The Roadblock/LAMTOR2 domain-containing protein from Chloroflexota poses a problem of mixed chemistry. At this site, hydrophobic side chains lie among charged residues and stretches of loop backbone, and a binder must cover the greasy surface without leaving polar groups buried and unpartnered.

Target sequence: MMDERPEGATRTGEPTLNRILREMNDEGHFKASVLVSTEGLPLSSASSPFDTETMAAMVALVKNTIQQAREHIGLDEIDEVSIVQGDKMRLICRYLVVGDEELILSVIAPPHQTYRRLTNRALREIKRVWRRIYVA

Starting minibinder, 84 residues: MGLSIHTIEALSIFKEFIKEIKEHPQQARAIAEKYLRKAEALFERFMRESTDPEDRAAARQNFALFKRMLAINLEATLEELRRQ

The predicted pose of the binder on its target:
């Protein structure tokens, strides 16, 4: 049996953005996640069950929050924005720059679930995938 | 054609939409329809070429979100015009 590696097969063996988010959600028990551009377009998302309006609301909130922080407080190198509910559920937005693109990874984390290690790993994986696809 | 390449093309379409609707807000409905048709054509091409069920499901979800974000931006533009 011969191991054949056509160019397309190599690309199919690498994680997609959606797979990165889904695996992060599974490990961290996150309720939802989205990767969004600064224009407000969701580039990748994972939730269970699928809910388009909820994901769109997450994107709109993330965009508005970043815009307000920059305009009113002058925070232009934002790493993280979080909103913590009374029951300690959190909406967490992590800012990412890769190449010329600014992206935001957003997750809904259940109470008491740690998120920084998992989101740091996801950000590194997203950067790696982005650079291979979009720099070429 | 992979899902990631489809995502790049969709982002390009959305960036052009945002630029054009900001430059010509009085034409917002026509602009939104134009870019919806472009995104739909891209999505239909992807679905004709893709065989991976997981990728196809992801593309459907992303297209639904694209349409929703387009509608949100159209509505925001129309509301801004009414305030002027």
């Amino acid at each position: 049996m011969m191991d054949e590696r056509p160019e397309g097969a190599t690309r199919t063996g690498e994680p997609t953005l959606n797979r990165i988010l889904r695996e992060m959600n599974d490990e961290g028990h996150f309720k939802a996640s989205v990767l969004v551009s600064t224009e407000g377009l969701p580039l990748s998302s994972a939730s269970s069950p699928f809910d388009t309006e909820t994901m769109a609301a997450m994107v709109a909130l993330v965009k508005n929050t970043i815009q307000q922080a920059r305009e009113h407080i002058g925070l232009d190198e934002i790493d993280e924005v979080s909103i913590v509910q009374g029951d300690k559920m959190r909406l967490i937005c992590r800012y990412l720059v890769v190449g010329d693109e600014e992206l935001i990874l957003s997750v809904i984390a259940p109470p008491h679930q740690t998120y920084r290690r998992l989101t740091n790993r996801a950000l590194r994986e997203i950067k790696r995938v982005w650079r291979r696809i979009y720099v070429a | 054609m992979g899902l990631s390449i489809h995502t790049i093309e969709a982002l390009s379409i959305f960036k052009e939409f945002i630029k054009e609707i900001k430059e010509h807000p009085q034409q917002a409905r026509a602009i939104a329809e134009k870019y919806l048709r472009k995104a739909e054509a891209l999505f239909e091409r992807f679905m004709r070429e893709s065989t991976d069920p997981e990728d196809r499901a992801a593309a459907r979800q992303n297209f639904a979100l694209f349409k929703r974000m387009l509608a949100i931006n159209l509505e925001a533009t129309l509301e801004e015009l009414r305030r002027q």

The binder meets the target with helices 1 and 3. Each mutant is built from, and compared with, the best design so far, called the template. All structures and outcomes here are computed, not measured.

## Mutant 1

Q: If S4D were the only difference from the template, would binding remain the same?

A: No, predicted binding increases greatly. In helix 1, binder S4 touches only target I133. Aspartate adds contacts with target T16, L17 and V129, plus a hydrogen bond to the L17 backbone. Its short carboxylate probably suits an exposed backbone NH. This mutant becomes the template.

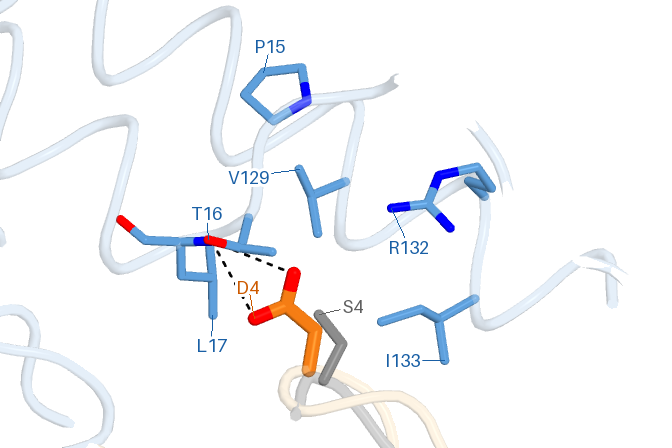
S4D beside target T16, L17, V129 and I133, with the old side chain gray, the new one orange and target residues blue. Only one of the repeated predictions is pictured each time, with dashes for its possible hydrogen bonds; only those that persist from model to model count as bonds in the text.

## Mutant 2

Q: I'm tempted to drop L11V. Would that mean missing a better binder?

A: No, drop it; predicted binding declines sharply. Binder L11, in helix 1, reaches target S37, L41, L43, E101 and W130. With valine, no reliable bound arrangement emerges. A shorter, β-branched side chain may be unable to fill this largely hydrophobic patch.

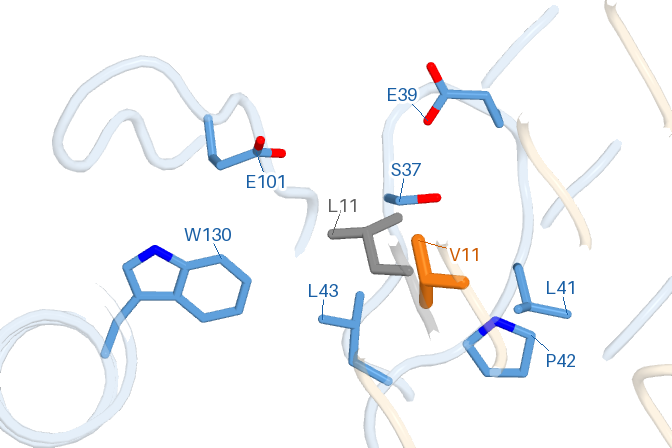
L11V beside target S37, L41, L43, E101 and W130.

## Mutant 3

Q: Give me a call on K15L+L65Q+R68N: keep, cut, or indifferent?

A: Cut; modelled binding is far worse. In the template, K15 and R68 form salt bridges with target E101 and E53 respectively, while L65 rests against target P42 and T52. The mutant cannot be placed with confidence. Removing two positive charges may hurt, but the replacements' effects cannot be separated.

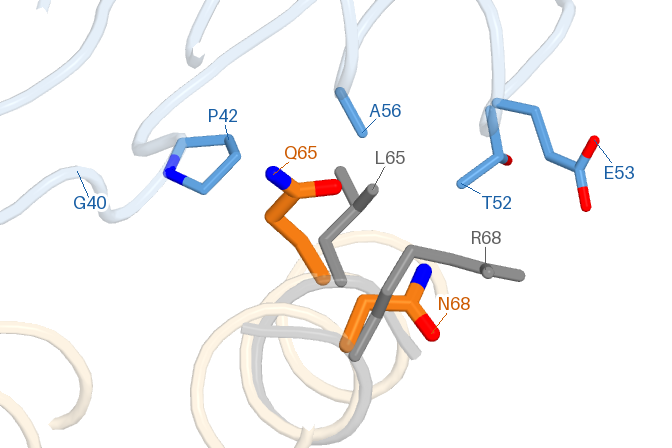
L65Q+R68N laid onto the template's pose, near target P42, T52 and E53.

## Mutant 4

Q: Would binding hold steady if the template carried D4H+K15Y+E54Y?

A: No, it is predicted to fall steeply. Bulky rings replace the aspartate that bonds to target L17 and the salt-bridge partners of target E101 and R22. Any of these losses could matter, and the bound structure is too uncertain to tell which.

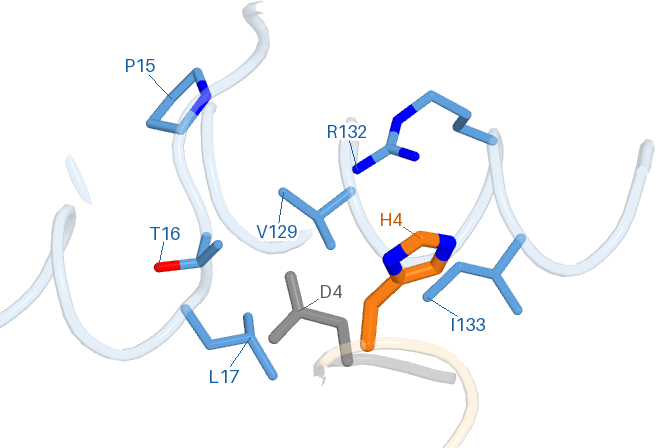
D4H laid onto the template's pose, near target T16, L17, V129 and I133.

## Mutant 5

Q: Would leaving D4V off the panel cost me a better binder?

A: No, drop it; computed binding declines. Valine still touches target V129 and I133 but loses T16 and L17, and its side chain cannot form the hydrogen bond. Hydrophobic contact alone seems insufficient here.

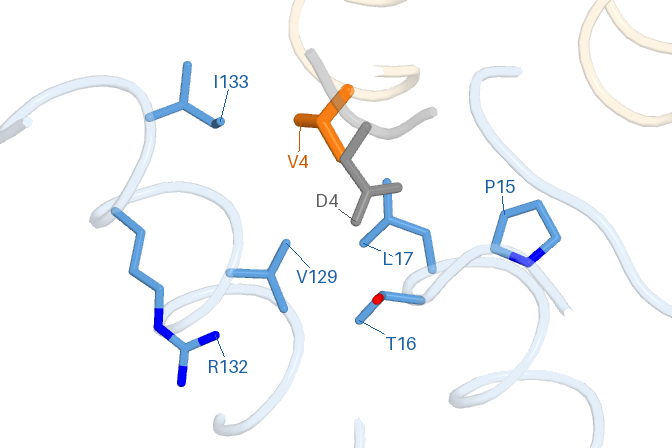
D4V beside target T16, L17, V129 and I133.

## Mutant 6

Q: Keep, cut, or indifferent on F14H?

A: Cut; predicted binding worsens greatly. In helix 1, binder F14 lies against target loop residues E39 and L41. Histidine retains both and adds a hydrogen bond to the E39 backbone, while binder I8 loses target W130 and binder L11 loses target S37. The new bond apparently cannot make up for a larger, more hydrophobic ring.

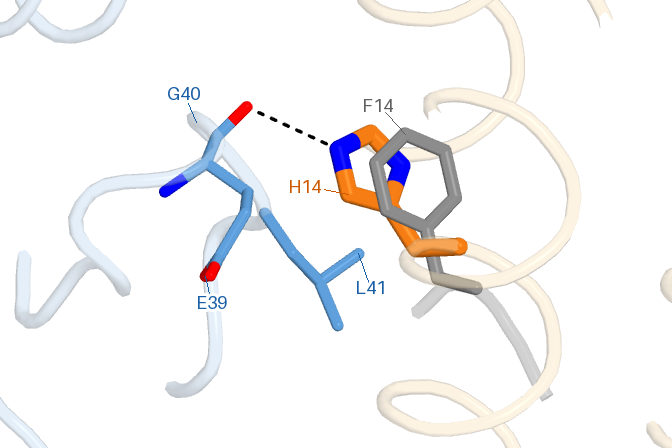
F14H beside target E39, G40 and L41.

## Mutant 7

Q: With L3F+E54R+R68S as the only changes, would binding stay the same?

A: No, a large decrease is predicted. Binder positions 54 and 68 give up their salt bridges to target R22 and E53, and F3 finds no lasting partner where leucine grazed target N18. Binder D4 also loses its bond to target L17. These polar losses plausibly add up, though no single replacement can be blamed.

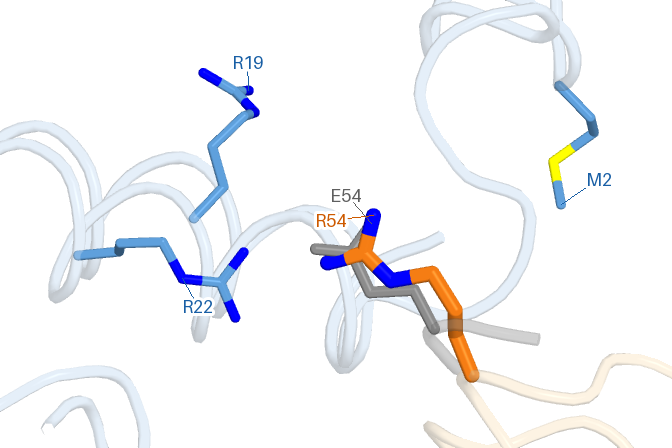
E54R beside target M2, R19 and R22.

## Mutant 8

Q: Suppose I skip A10I. Do I miss a better binder?

A: No, skip it; modelled binding is much weaker. Alanine and isoleucine alike only brush target L41 from this helix 1 position. Yet in binder helix 3, E54, F66 and M69 lose target R22, L41 and P42 respectively. The local contact does not explain the result; extra bulk may disturb how the helices sit.

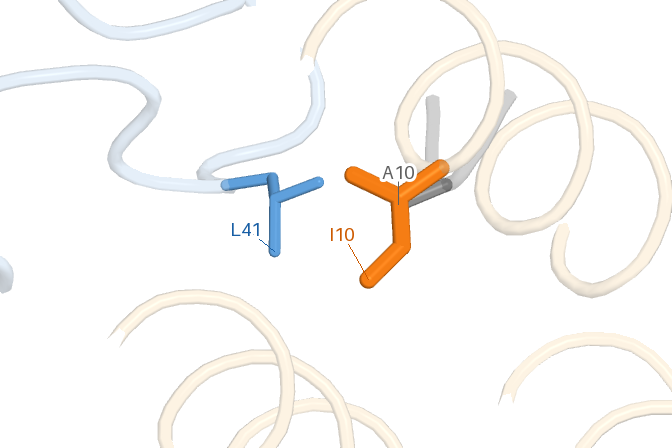
A10I beside target L41.

## Mutant 9

Q: What is the call on D4I+L11F+R68V: keep, cut, or indifferent?

A: Cut; expected binding is far poorer. The replacements remove the side chains that bond to target L17 and E53, and put a ring where leucine fits against target L41, L43 and W130. No dependable complex is predicted, so lost polar bonds and crowding are only possible causes.

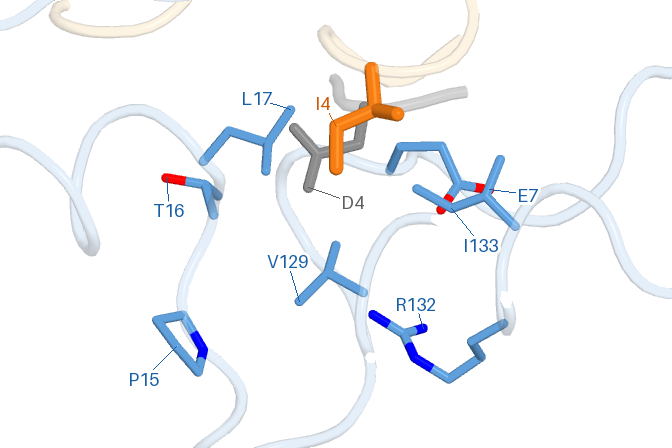
D4I beside target T16, L17, V129 and I133.

## Mutant 10

Q: If E54M were the sole change, would binding be unaffected?

A: No, predicted binding decreases. Binder E54, in helix 3, forms a salt bridge with target R22, whereas neutral methionine makes no persistent contact. The charge pair appears to be worth more than the contacts that helix 1 gains in this mutant.

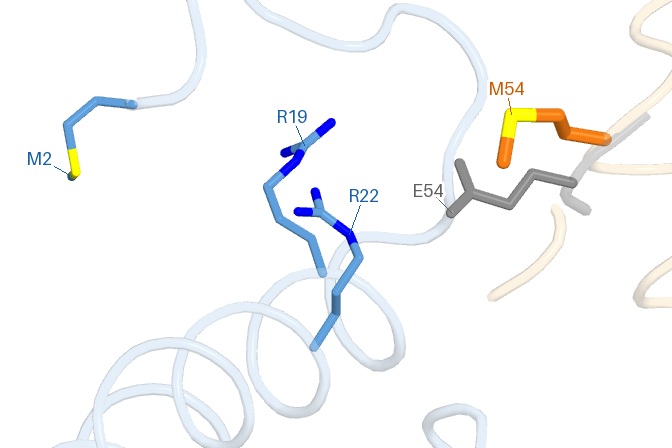
E54M beside target M2, R19 and R22.

## Mutant 11

Q: If I drop D4Q, am I passing up a better binder?

A: No, drop it; computed binding weakens. Glutamine still touches target T16, V129 and I133, but hydrogen-bonds to the backbone of P15 instead of L17. The longer, neutral side chain seems a poorer match for this stretch of backbone.

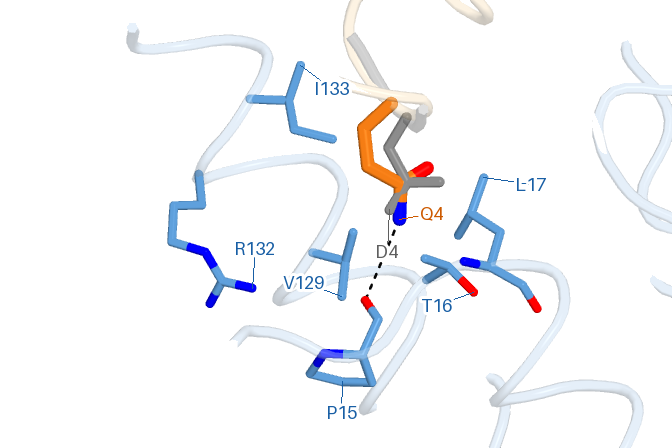
D4Q beside target P15, T16, L17, V129 and I133.

## Mutant 12

Q: Give me a verdict on L11P+F14R+E54R: keep, cut, or indifferent?

A: Cut; predicted binding worsens severely. The binder shifts, and P11 retains only target W130 among leucine's partners, while adding Y134. Binder R14 gains salt bridges to target E39 and E101. Binder R54 pairs with target D26 but sits near the like-charged R22. Proline's strain on the helix and this repulsion may outweigh the new bridges, though neither effect is isolated.

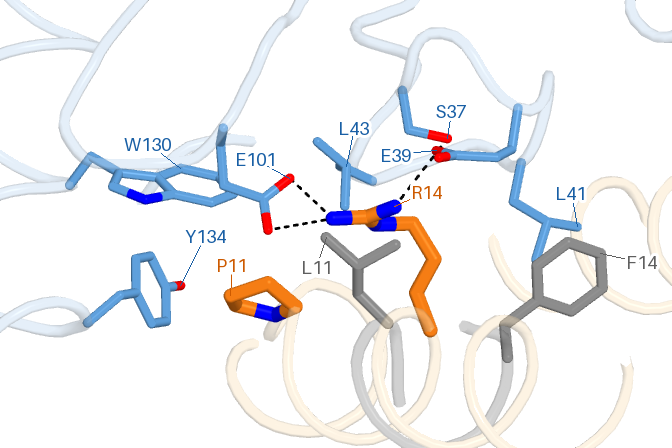
L11P+F14R beside target E39, L41, L43, E101 and W130.

## Mutant 13

Q: Would I8L+N62K+F66I leave binding where it is?

A: No, modelled binding decreases. Binder position 8 keeps target I133 and trades W130 for Y134. Binder K62 hydrogen-bonds to the backbone of target L43, which asparagine only skims, and I66 keeps the contact with target L41. Binder I5 and L11 lose target I133 and S37 respectively, but the contacts point to no clear cause.

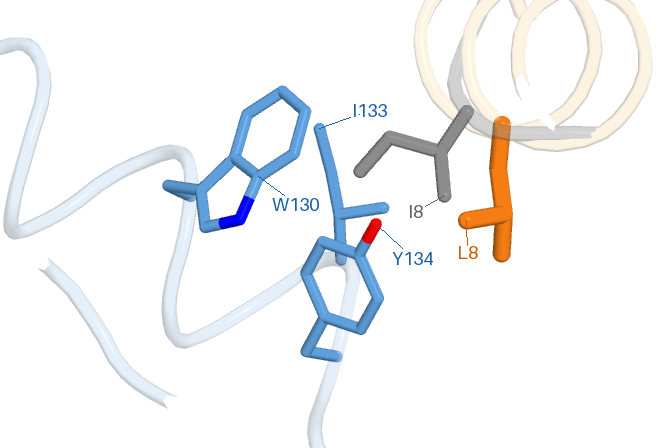
I8L beside target W130, I133 and Y134.

## Mutant 14

Q: I'm tempted to set I8Y aside. Would I lose a better binder?

A: No, it is predicted to bind about the same, and the template stays. Tyrosine keeps target I133 and exchanges W130 for Y134. This helix 1 position seems to have room for a ring, with one aromatic neighbour standing in for another.

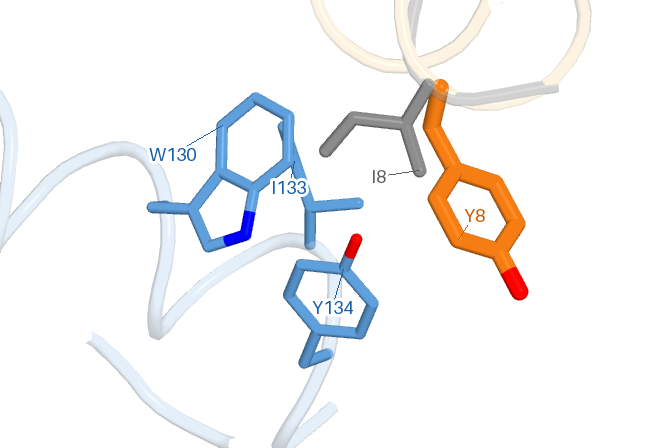
I8Y beside target W130, I133 and Y134.

## Mutant 15

Q: How do you call T7D: keep, cut, or indifferent?

A: Cut; computed binding is far worse. Binder T7, in helix 1, sits against target strand residue L43. Aspartate only grazes target L43 and L17, the binder moves, and its D4 loses the backbone hydrogen bond. Burying a charge beside two leucines is probably costly.

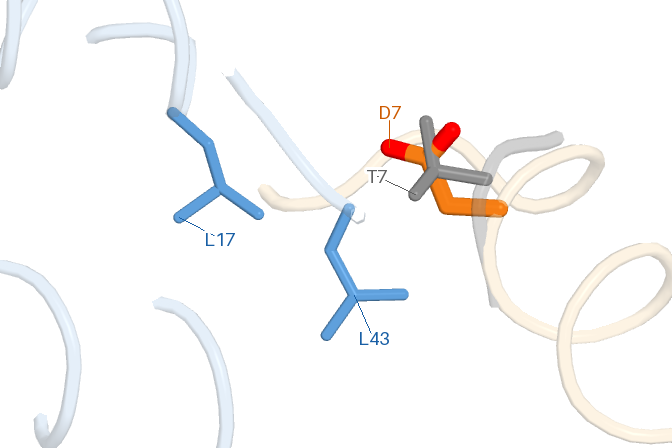
T7D beside target L17 and L43.

## Mutant 16

Q: If only L3I+I5Q+S12R differed from the template, would binding remain the same?

A: No, predicted binding increases. In helix 1, I3 settles against target T16, where leucine only brushes target N18. Binder Q5 keeps target I133, and R12 just reaches target Y134, whereas serine has no regular partner. Binder K15 adds a salt bridge to target E39. The new contacts may help, but credit belongs to the set, which becomes the template.

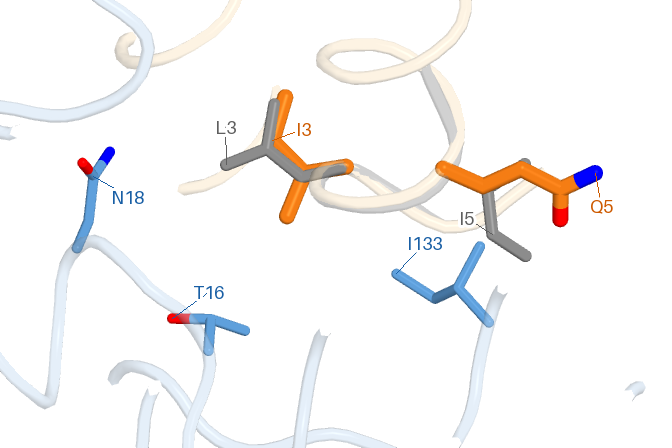
L3I+I5Q beside target T16, N18 and I133.

## Mutant 17

Q: On this template, would dropping D4Q mean missing a better binder?

A: No, drop it; predicted binding declines sharply. Glutamine touches only target I133, giving up T16, V129 and the bond to L17. Unlike in mutant 11, it finds no substitute backbone bond, which may explain the larger penalty.

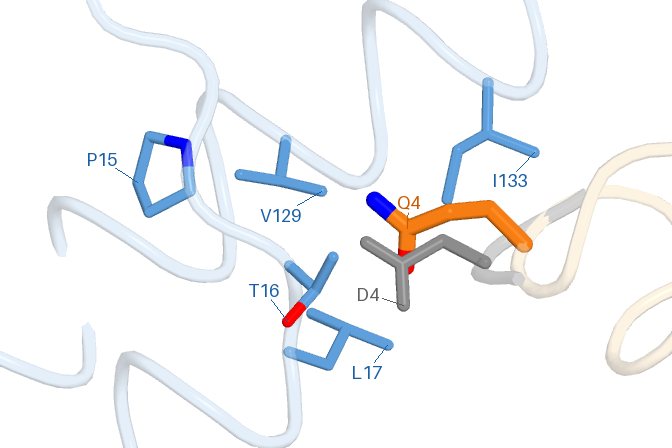
D4Q beside target P15, T16, L17, V129 and I133.

## Mutant 18

Q: Give me a call on I8V+L65N+R68K: keep, cut, or indifferent?

A: Keep; modelled binding improves. Binder V8 retains target W130 and I133. In helix 3, N65 keeps target P42 but releases T52, which K68 now touches; the arginine it replaces only skims target E53. Binder M69 gains target G40 and T52, and binder K15 trades its salt bridge with target E39 for a bond to the D100 backbone. Although binder L11 loses target W130, the overall fit may be better. The replacements, whose separate effects are unknown, carry forward together.

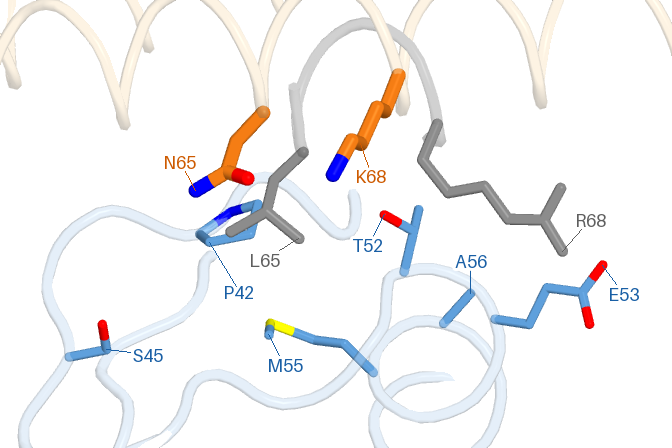
L65N+R68K beside target P42, T52 and E53.

## What the target asks of a binder

The best design overall is mutant 18, which differs from the start by L3I+S4D+I5Q+I8V+S12R+L65N+R68K. It is predicted to bind far better than the start, with a confidently modelled interface.

Final sequence: MGIDQHTVEALRIFKEFIKEIKEHPQQARAIAEKYLRKAEALFERFMRESTDPEDRAAARQNFANFKKMLAINLEATLEELRRQ

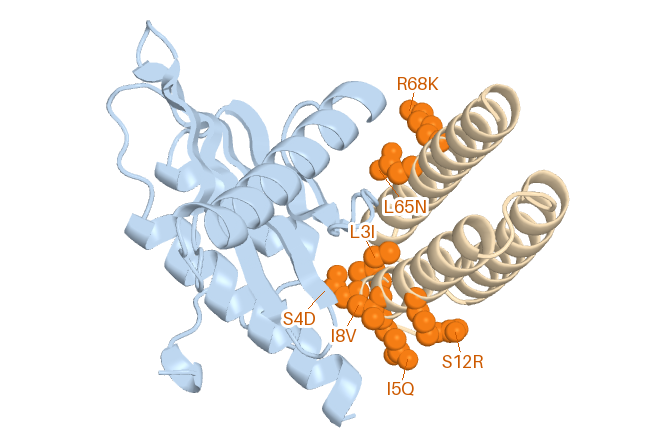
The final complex, with the target pale blue, the binder pale orange and side chains that differ from the start as orange spheres.

The predictions favor aspartate at binder position 4, hydrogen-bonded to the backbone of target L17; serine, valine and glutamine all fare worse. Further along helix 1, they favor uncharged T7 against target L43, leucine at 11 across target L41 and L43, and phenylalanine at 14 over target E39 and L41, with a small alanine at 10. From helix 3, F66 and M69 also cover target L41.

Around this hydrophobic centre, the predictions favor complementary charge, notably glutamate at binder position 54 facing target R22. Binder K15 pairs with target E101, though its contribution is never tested alone. Binder position 8 accepts isoleucine, tyrosine or, in combination, valine, and positions 65 and 68 accept asparagine and lysine in that same combination.

The changes to avoid in the binder, by these predictions, are a negative charge at 7, branched bulk at 10, a shortened side chain at 11, a polar ring at 14, and removal of the carboxylate at 4 or 54.